# Side-chain changes in a minibinder against the DsbD N-terminal domain

The binder covered a surface made largely of loops, where aromatic, aliphatic and proline side chains lay among charged residues. This surface belonged to a thiol:disulfide interchange protein DsbD N-terminal domain-containing protein from Pseudomonadota. All structures and binding effects described here were computed, and none was measured.

Target sequence: MDKPQPVTKAPDQPDATDSAQVVSVAARWHVNANPASFDYLIPTQLEFTGTNPLTIRYPAGKRFSAAFAREAISVYSGTVAIDADFADQQRPAQLRLRVQACSDEICLPPATLPVPLH

Starting binder, a helical protein of 93 residues: NELIDRLERILDEFERILAEVEESQLDAVFRTTAKIIIGWIDDIIRKLRPEDKARLEELARRLRRIIENYPGNPRTKEELRKALEETEKELAQ

Helix 1 of the binder lay against target E105, I106 and P109, while helix 2 met target D39, Y40, F68, E105, C107 and P110. Each candidate was made from, and compared with, the best design so far, called the parent.

## Candidate 1. R to E at position 6

Relative to the parent, changing R to E at position 6 made the predicted interaction much weaker. Binder R6, in helix 1, had packed against target E105 and formed a salt bridge with it. The candidate could not be placed reliably on the target, plausibly because an attractive charge pair had become a repulsive one.

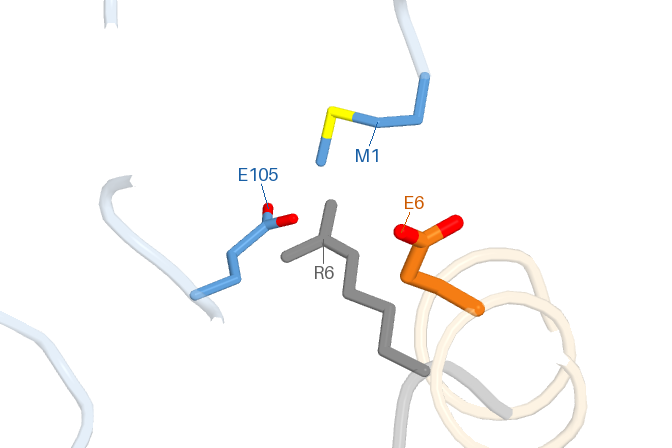
R to E at position 6 near target M1 and E105, with the old side chain in gray, the new one in orange and target residues in blue. Only one of the repeated predictions is pictured each time, with dashes for its possible hydrogen bonds; the text counts only contacts that most of the models share.

## Candidate 2. I to V at position 36

The binder was modified from I to V at position 36, and its predicted affinity fell. Binder I36, in helix 2, had rested on target F68 and C107. Valine is one carbon shorter and may have filled this nonpolar space less well, although the modelled complex was too uncertain to show it.

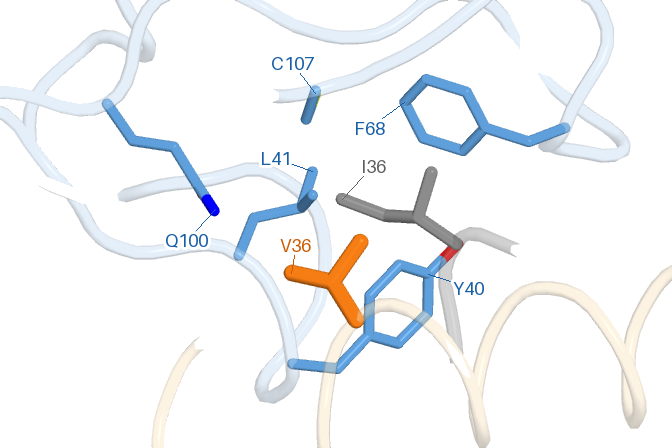
I to V at position 36, with target Y40, L41, F68, Q100 and C107.

## Candidate 3. R to F at position 6

In short, the prediction for R to F at position 6 was much worse. No dependable binding arrangement emerged. Phenylalanine offers bulk but cannot form a salt bridge with target E105. Since a neutral replacement fared badly too, the positive charge of arginine probably mattered.

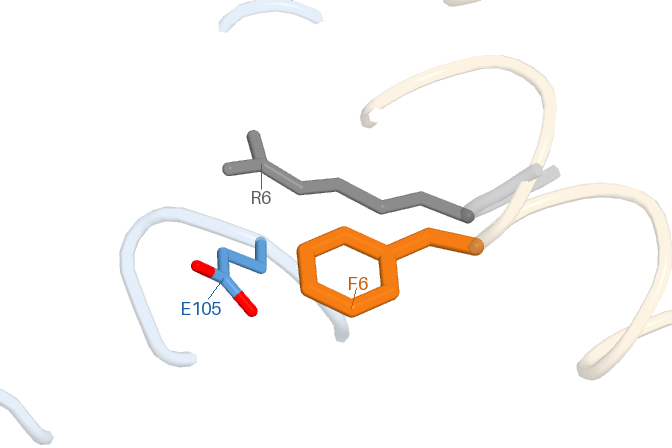
R to F at position 6, overlaid on the parent's pose beside target E105.

## Candidate 4. I to W at position 36

With I changed to W at position 36, predicted binding suffered. The binder's placement became uncertain. A large, rigid indole may have been difficult to accommodate where isoleucine had met target F68 and C107.

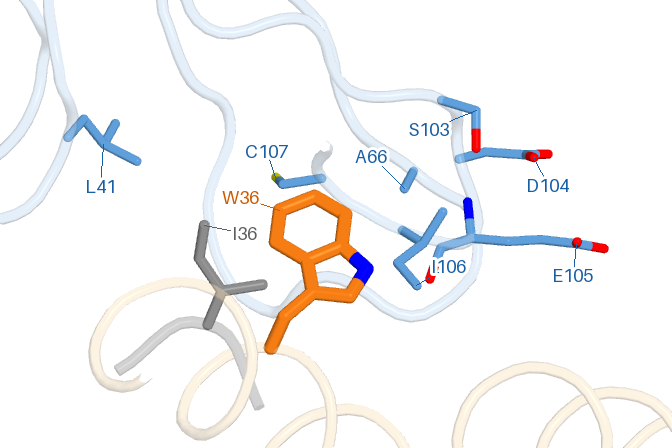
I to W at position 36, with target residues including L41, E105, I106 and C107.

## Candidate 5. I to M at position 36

Introduced into this binder, I to M at position 36 was a setback for predicted binding. Its contacts could not be assigned with confidence. Methionine is nonpolar and close to isoleucine in size, but unbranched and flexible, suggesting that shape mattered against target F68 and C107.

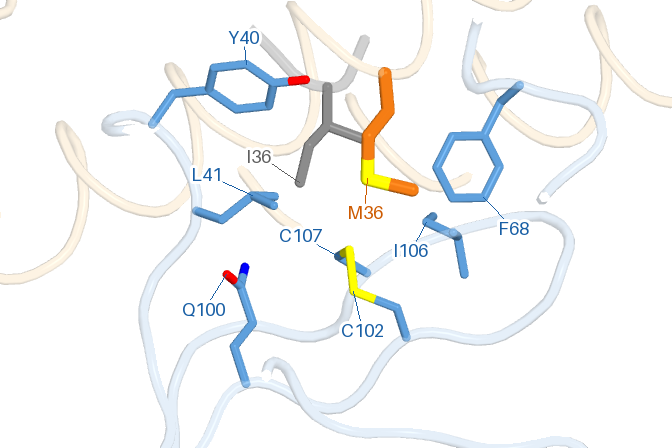
I to M at position 36, with target residues including Y40, L41, F68 and C107.

## Candidate 6. R to H at position 31 and R to Q at position 46

Relative to the parent, R to H at position 31 together with R to Q at position 46 weakened the predicted interaction. Both sites were in helix 2. Binder R31 had formed a salt bridge and a backbone hydrogen bond with target D39 and packed on target Y40, whereas binder R46 had sat near the like charge of target R70.

The candidate had no reliable pose. Losing arginine's reach and charge at position 31 may have outweighed any relief of repulsion at 46, but the changes were not tested separately.

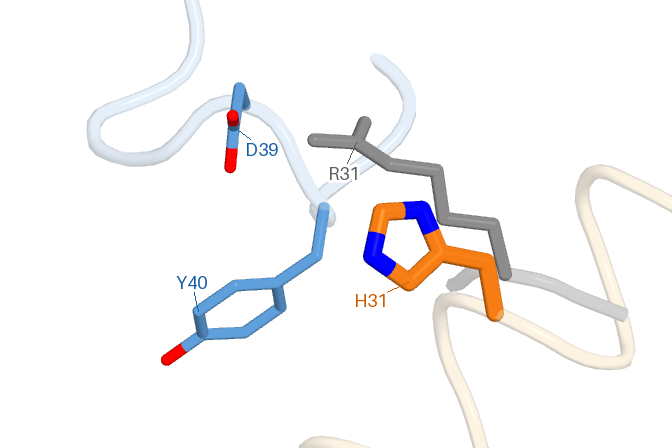
R to H at position 31, with target D39 and Y40.

## Candidate 7. I to A at position 36

The binder was changed from I to A at position 36, and its predicted affinity dropped sharply. No trustworthy complex was obtained. Alanine's single methyl group would leave much of the space against target F68 and C107 empty, consistent with a greater loss than valine caused.

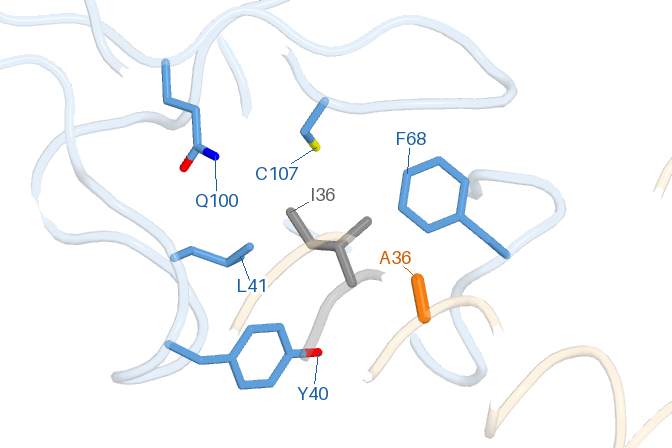
I to A at position 36, with target Y40, L41, F68, Q100 and C107.

## Candidate 8. I to D at position 36

Summed up briefly, I to D at position 36 was predicted to be far worse. The binding geometry was again unresolved. Aspartate would probably give up packing on target F68 and C107 while forcing a charge into nonpolar surroundings.

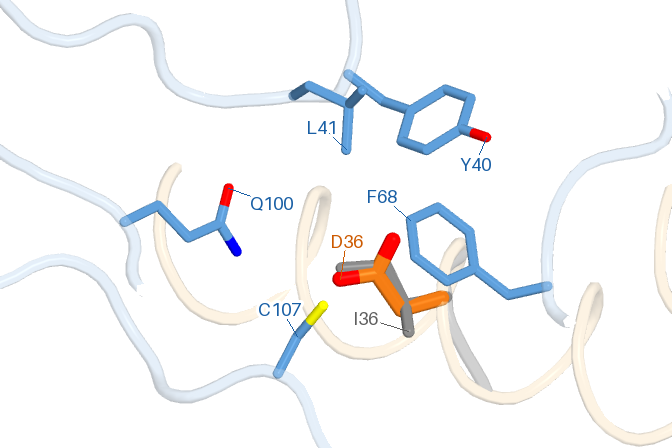
I to D at position 36, overlaid on the parent's pose with target Y40, L41, F68, Q100 and C107.

## Candidate 9. K to H at position 35

With K changed to H at position 35, predicted binding improved greatly. Both residues packed on target Y40 from helix 2, but histidine's flat ring may have suited the tyrosine better than a flexible lysine chain did. Elsewhere, binder T32 gained contact with target P110, and binder I10 lost contact with target I106. This candidate became the parent.

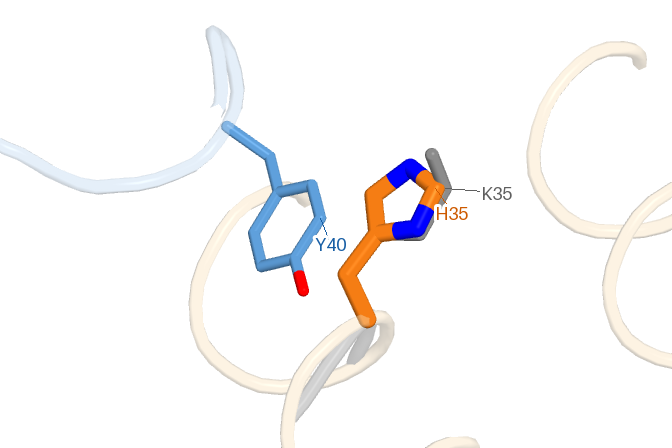
K to H at position 35, beside target Y40.

## Candidate 10. E to R at position 13 and E to K at position 90

Introduced together, E to R at position 13 and E to K at position 90 were a major setback for predicted binding. In helix 1, binder E13 had only grazed target K3; R13 packed on target I106 but brought a like charge near K3. In helix 4, binder E90 had formed a salt bridge with target R70, whereas K90 made no lasting contact.

The binder also shifted. Its I10, I17 and Q25 found new contacts with target E105, I106 and the P110 backbone, respectively. However, binder I17 left target P109, and hydrogen bonds were lost from binder Q25 to target R98 and from binder T32 to the target Y40 backbone. This rearrangement may explain the loss, which could not be assigned to either change alone.

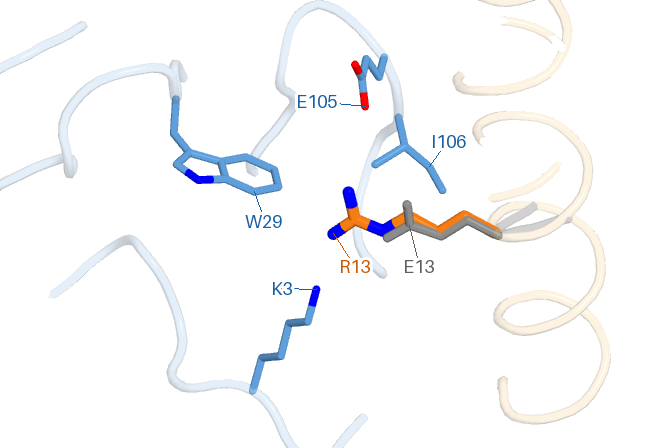
E to R at position 13, with the old binder overlaid on the new pose near target K3, W29, E105 and I106.

## Candidate 11. W to Y at position 40

Relative to the parent, W to Y at position 40 made the predicted interaction neither clearly stronger nor weaker. Binder W40, in helix 2, had packed on target F68 and E105. The tyrosine kept F68, exchanged E105 for A67 and hydrogen-bonded to the backbone of target C107. These gains and losses apparently balanced, and the parent was retained.

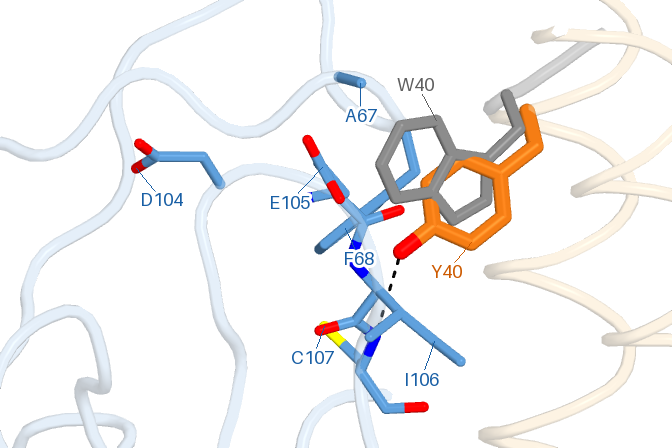
W to Y at position 40, with target residues including A67, F68, E105 and C107.

## Candidate 12. W to Y at position 40 and E to R at position 90

The binder was modified through W to Y at position 40 and E to R at position 90, and its predicted affinity rose. The tyrosine again packed on target A67 and F68 in place of F68 and E105, now without the hydrogen bond to C107. Binder R90 lost the glutamate's salt bridge to target R70 and had no consistent partner.

Since the tyrosine alone had been neutral, the gain pointed to R90, at least alongside that tyrosine. The contacts did not explain it. Both changes were carried forward.

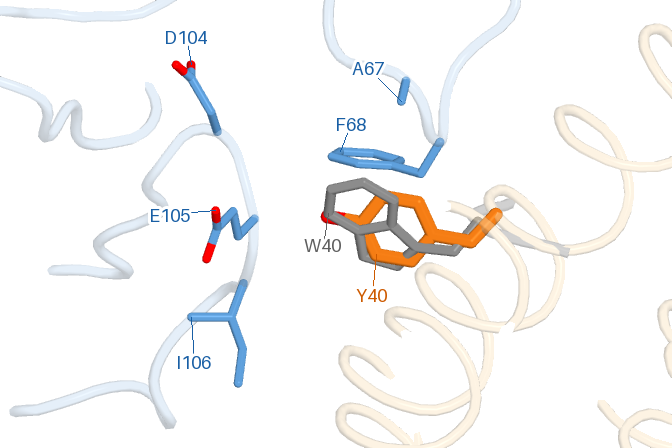
W to Y at position 40, with target A67, F68, D104, E105 and I106.

## Candidate 13. I to V at position 36

In a word, the prediction for I to V at position 36 in this parent was worse. Binder I36 now packed on target L41, F68 and C107, and valine reached only the last two. The missing L41 contact supported the inference that isoleucine's extra carbon helped fill the site.

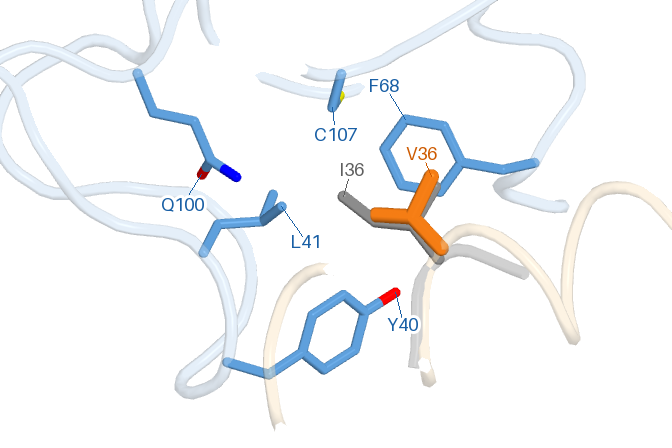
I to V at position 36, with target Y40, L41, F68, Q100 and C107.

## Candidate 14. H to N at position 35

With H changed to N at position 35, predicted binding suffered badly. Asparagine still packed on target Y40, but binder T32 lost contact with target P110. Neither lysine nor asparagine matched histidine, suggesting that its aromatic ring offered more than simple contact with the tyrosine.

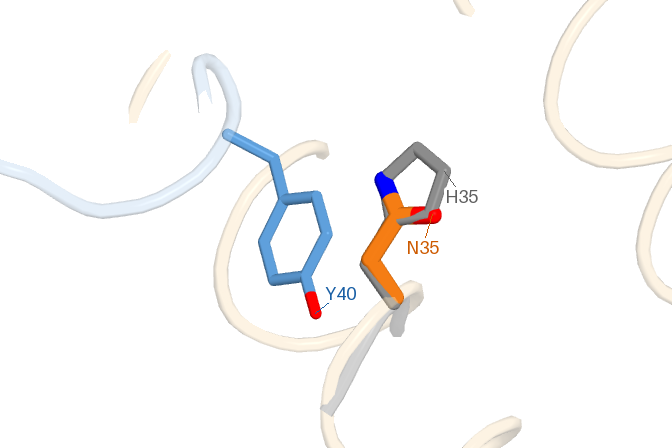
H to N at position 35, beside target Y40.

## Candidate 15. I to V at position 17 and I to G at position 36

Introduced as a pair, I to V at position 17 and I to G at position 36 set predicted binding back severely. Binder I17, in helix 1, had packed on target P109, and binder I36 on target L41, F68 and C107. No credible pose remained. Glycine removes the side chain and tends to destabilize helices, making it a likely contributor, but neither change was isolated.

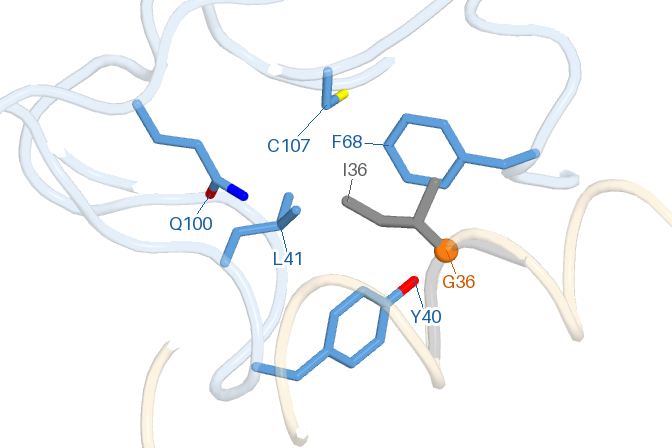
I to G at position 36, overlaid on the parent's pose with target Y40, L41, F68, Q100 and C107.

## Candidate 16. T to K at position 32

Relative to the parent, T to K at position 32 made the predicted interaction far weaker. Binder T32, in helix 2, had hydrogen-bonded to target Q100 and the target Y40 backbone while packing on I42 and P110. The candidate could not be positioned with confidence. A long, charged lysine probably could not reproduce these close contacts of a compact hydroxyl-bearing residue.

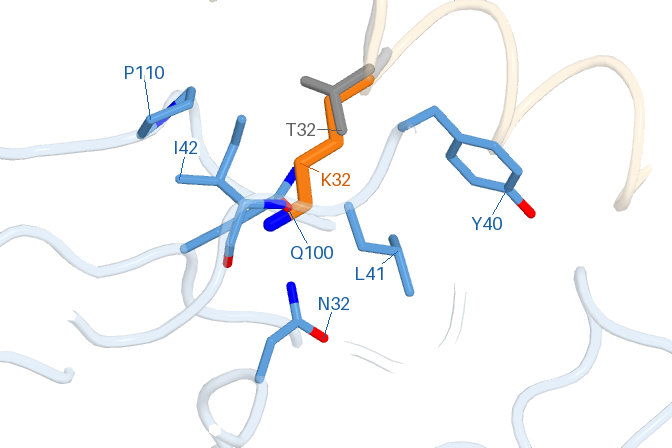
T to K at position 32, overlaid on the parent's pose with target N32, Y40, L41, I42, Q100 and P110.

## Candidate 17. T to L at position 33

The binder was altered from T to L at position 33, and its predicted affinity increased. Binder T33, in helix 2, had made no persistent target contact, whereas leucine reached the ring of target P109. This added nonpolar packing apparently outweighed the loss of contact between binder T32 and target P110. The candidate became the parent.

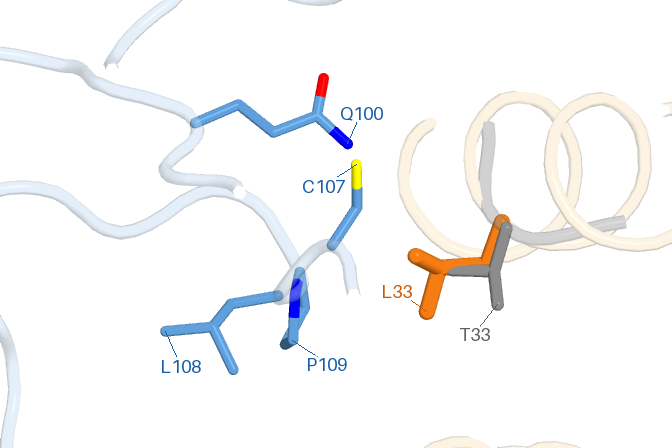
T to L at position 33, with target Q100, C107, L108 and P109.

## Candidate 18. L to M at position 33 and I to F at position 36

Put briefly, L to M at position 33 with I to F at position 36 was predicted to be much worse. Binder L33 had packed on target P109, and binder I36 on target Y40, L41, F68 and C107. The new complex was too uncertain to interpret. Phenylalanine may have crowded its site, as suspected for tryptophan, although methionine could also have contributed.

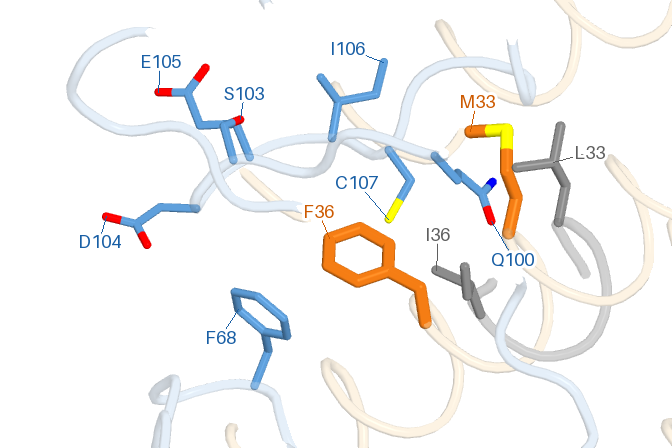
I to F at position 36 and L to M at position 33, with target residues including F68, Q100, I106 and C107.

## The final design and the target's preferences

Candidate 17 was the best design overall, with a confidently modelled interface and far better predicted binding than the start. It carried T to L at position 33, K to H at 35, W to Y at 40 and E to R at 90.

Final sequence: NELIDRLERILDEFERILAEVEESQLDAVFRTLAHIIIGYIDDIIRKLRPEDKARLEELARRLRRIIENYPGNPRTKEELRKALEETEKRLAQ

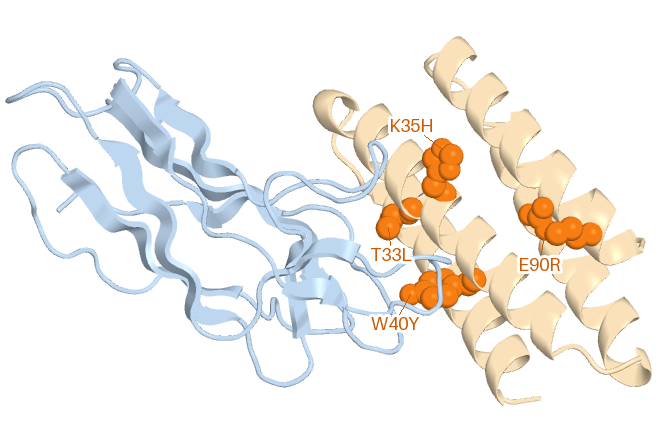
The final complex, with the target in pale blue, the binder in pale orange and side chains differing from the start as orange spheres.

The predictions favored a closely fitted helix 2. They preferred isoleucine at binder position 36 against target Y40, L41, F68 and C107, histidine at 35 against target Y40, and leucine at 33 against target P109. They also favored keeping the compact threonine at 32, which hydrogen-bonded to target Q100 and the target Y40 backbone. At binder position 40, either tryptophan or tyrosine served against target F68.

Among charged residues, the predictions favored arginine at binder position 6 opposite target E105. Binder R31 retained its salt bridge to target D39, although it was never changed alone. Arginine at 90 was preferred alongside tyrosine at 40, despite lying near target R70 in the final model, so charge pairing alone was an incomplete guide.

The predictions argued against smaller, bulkier, more flexible or charged residues at position 36, lysine at 32, lysine or asparagine at 35, and loss of the positive charge at 6.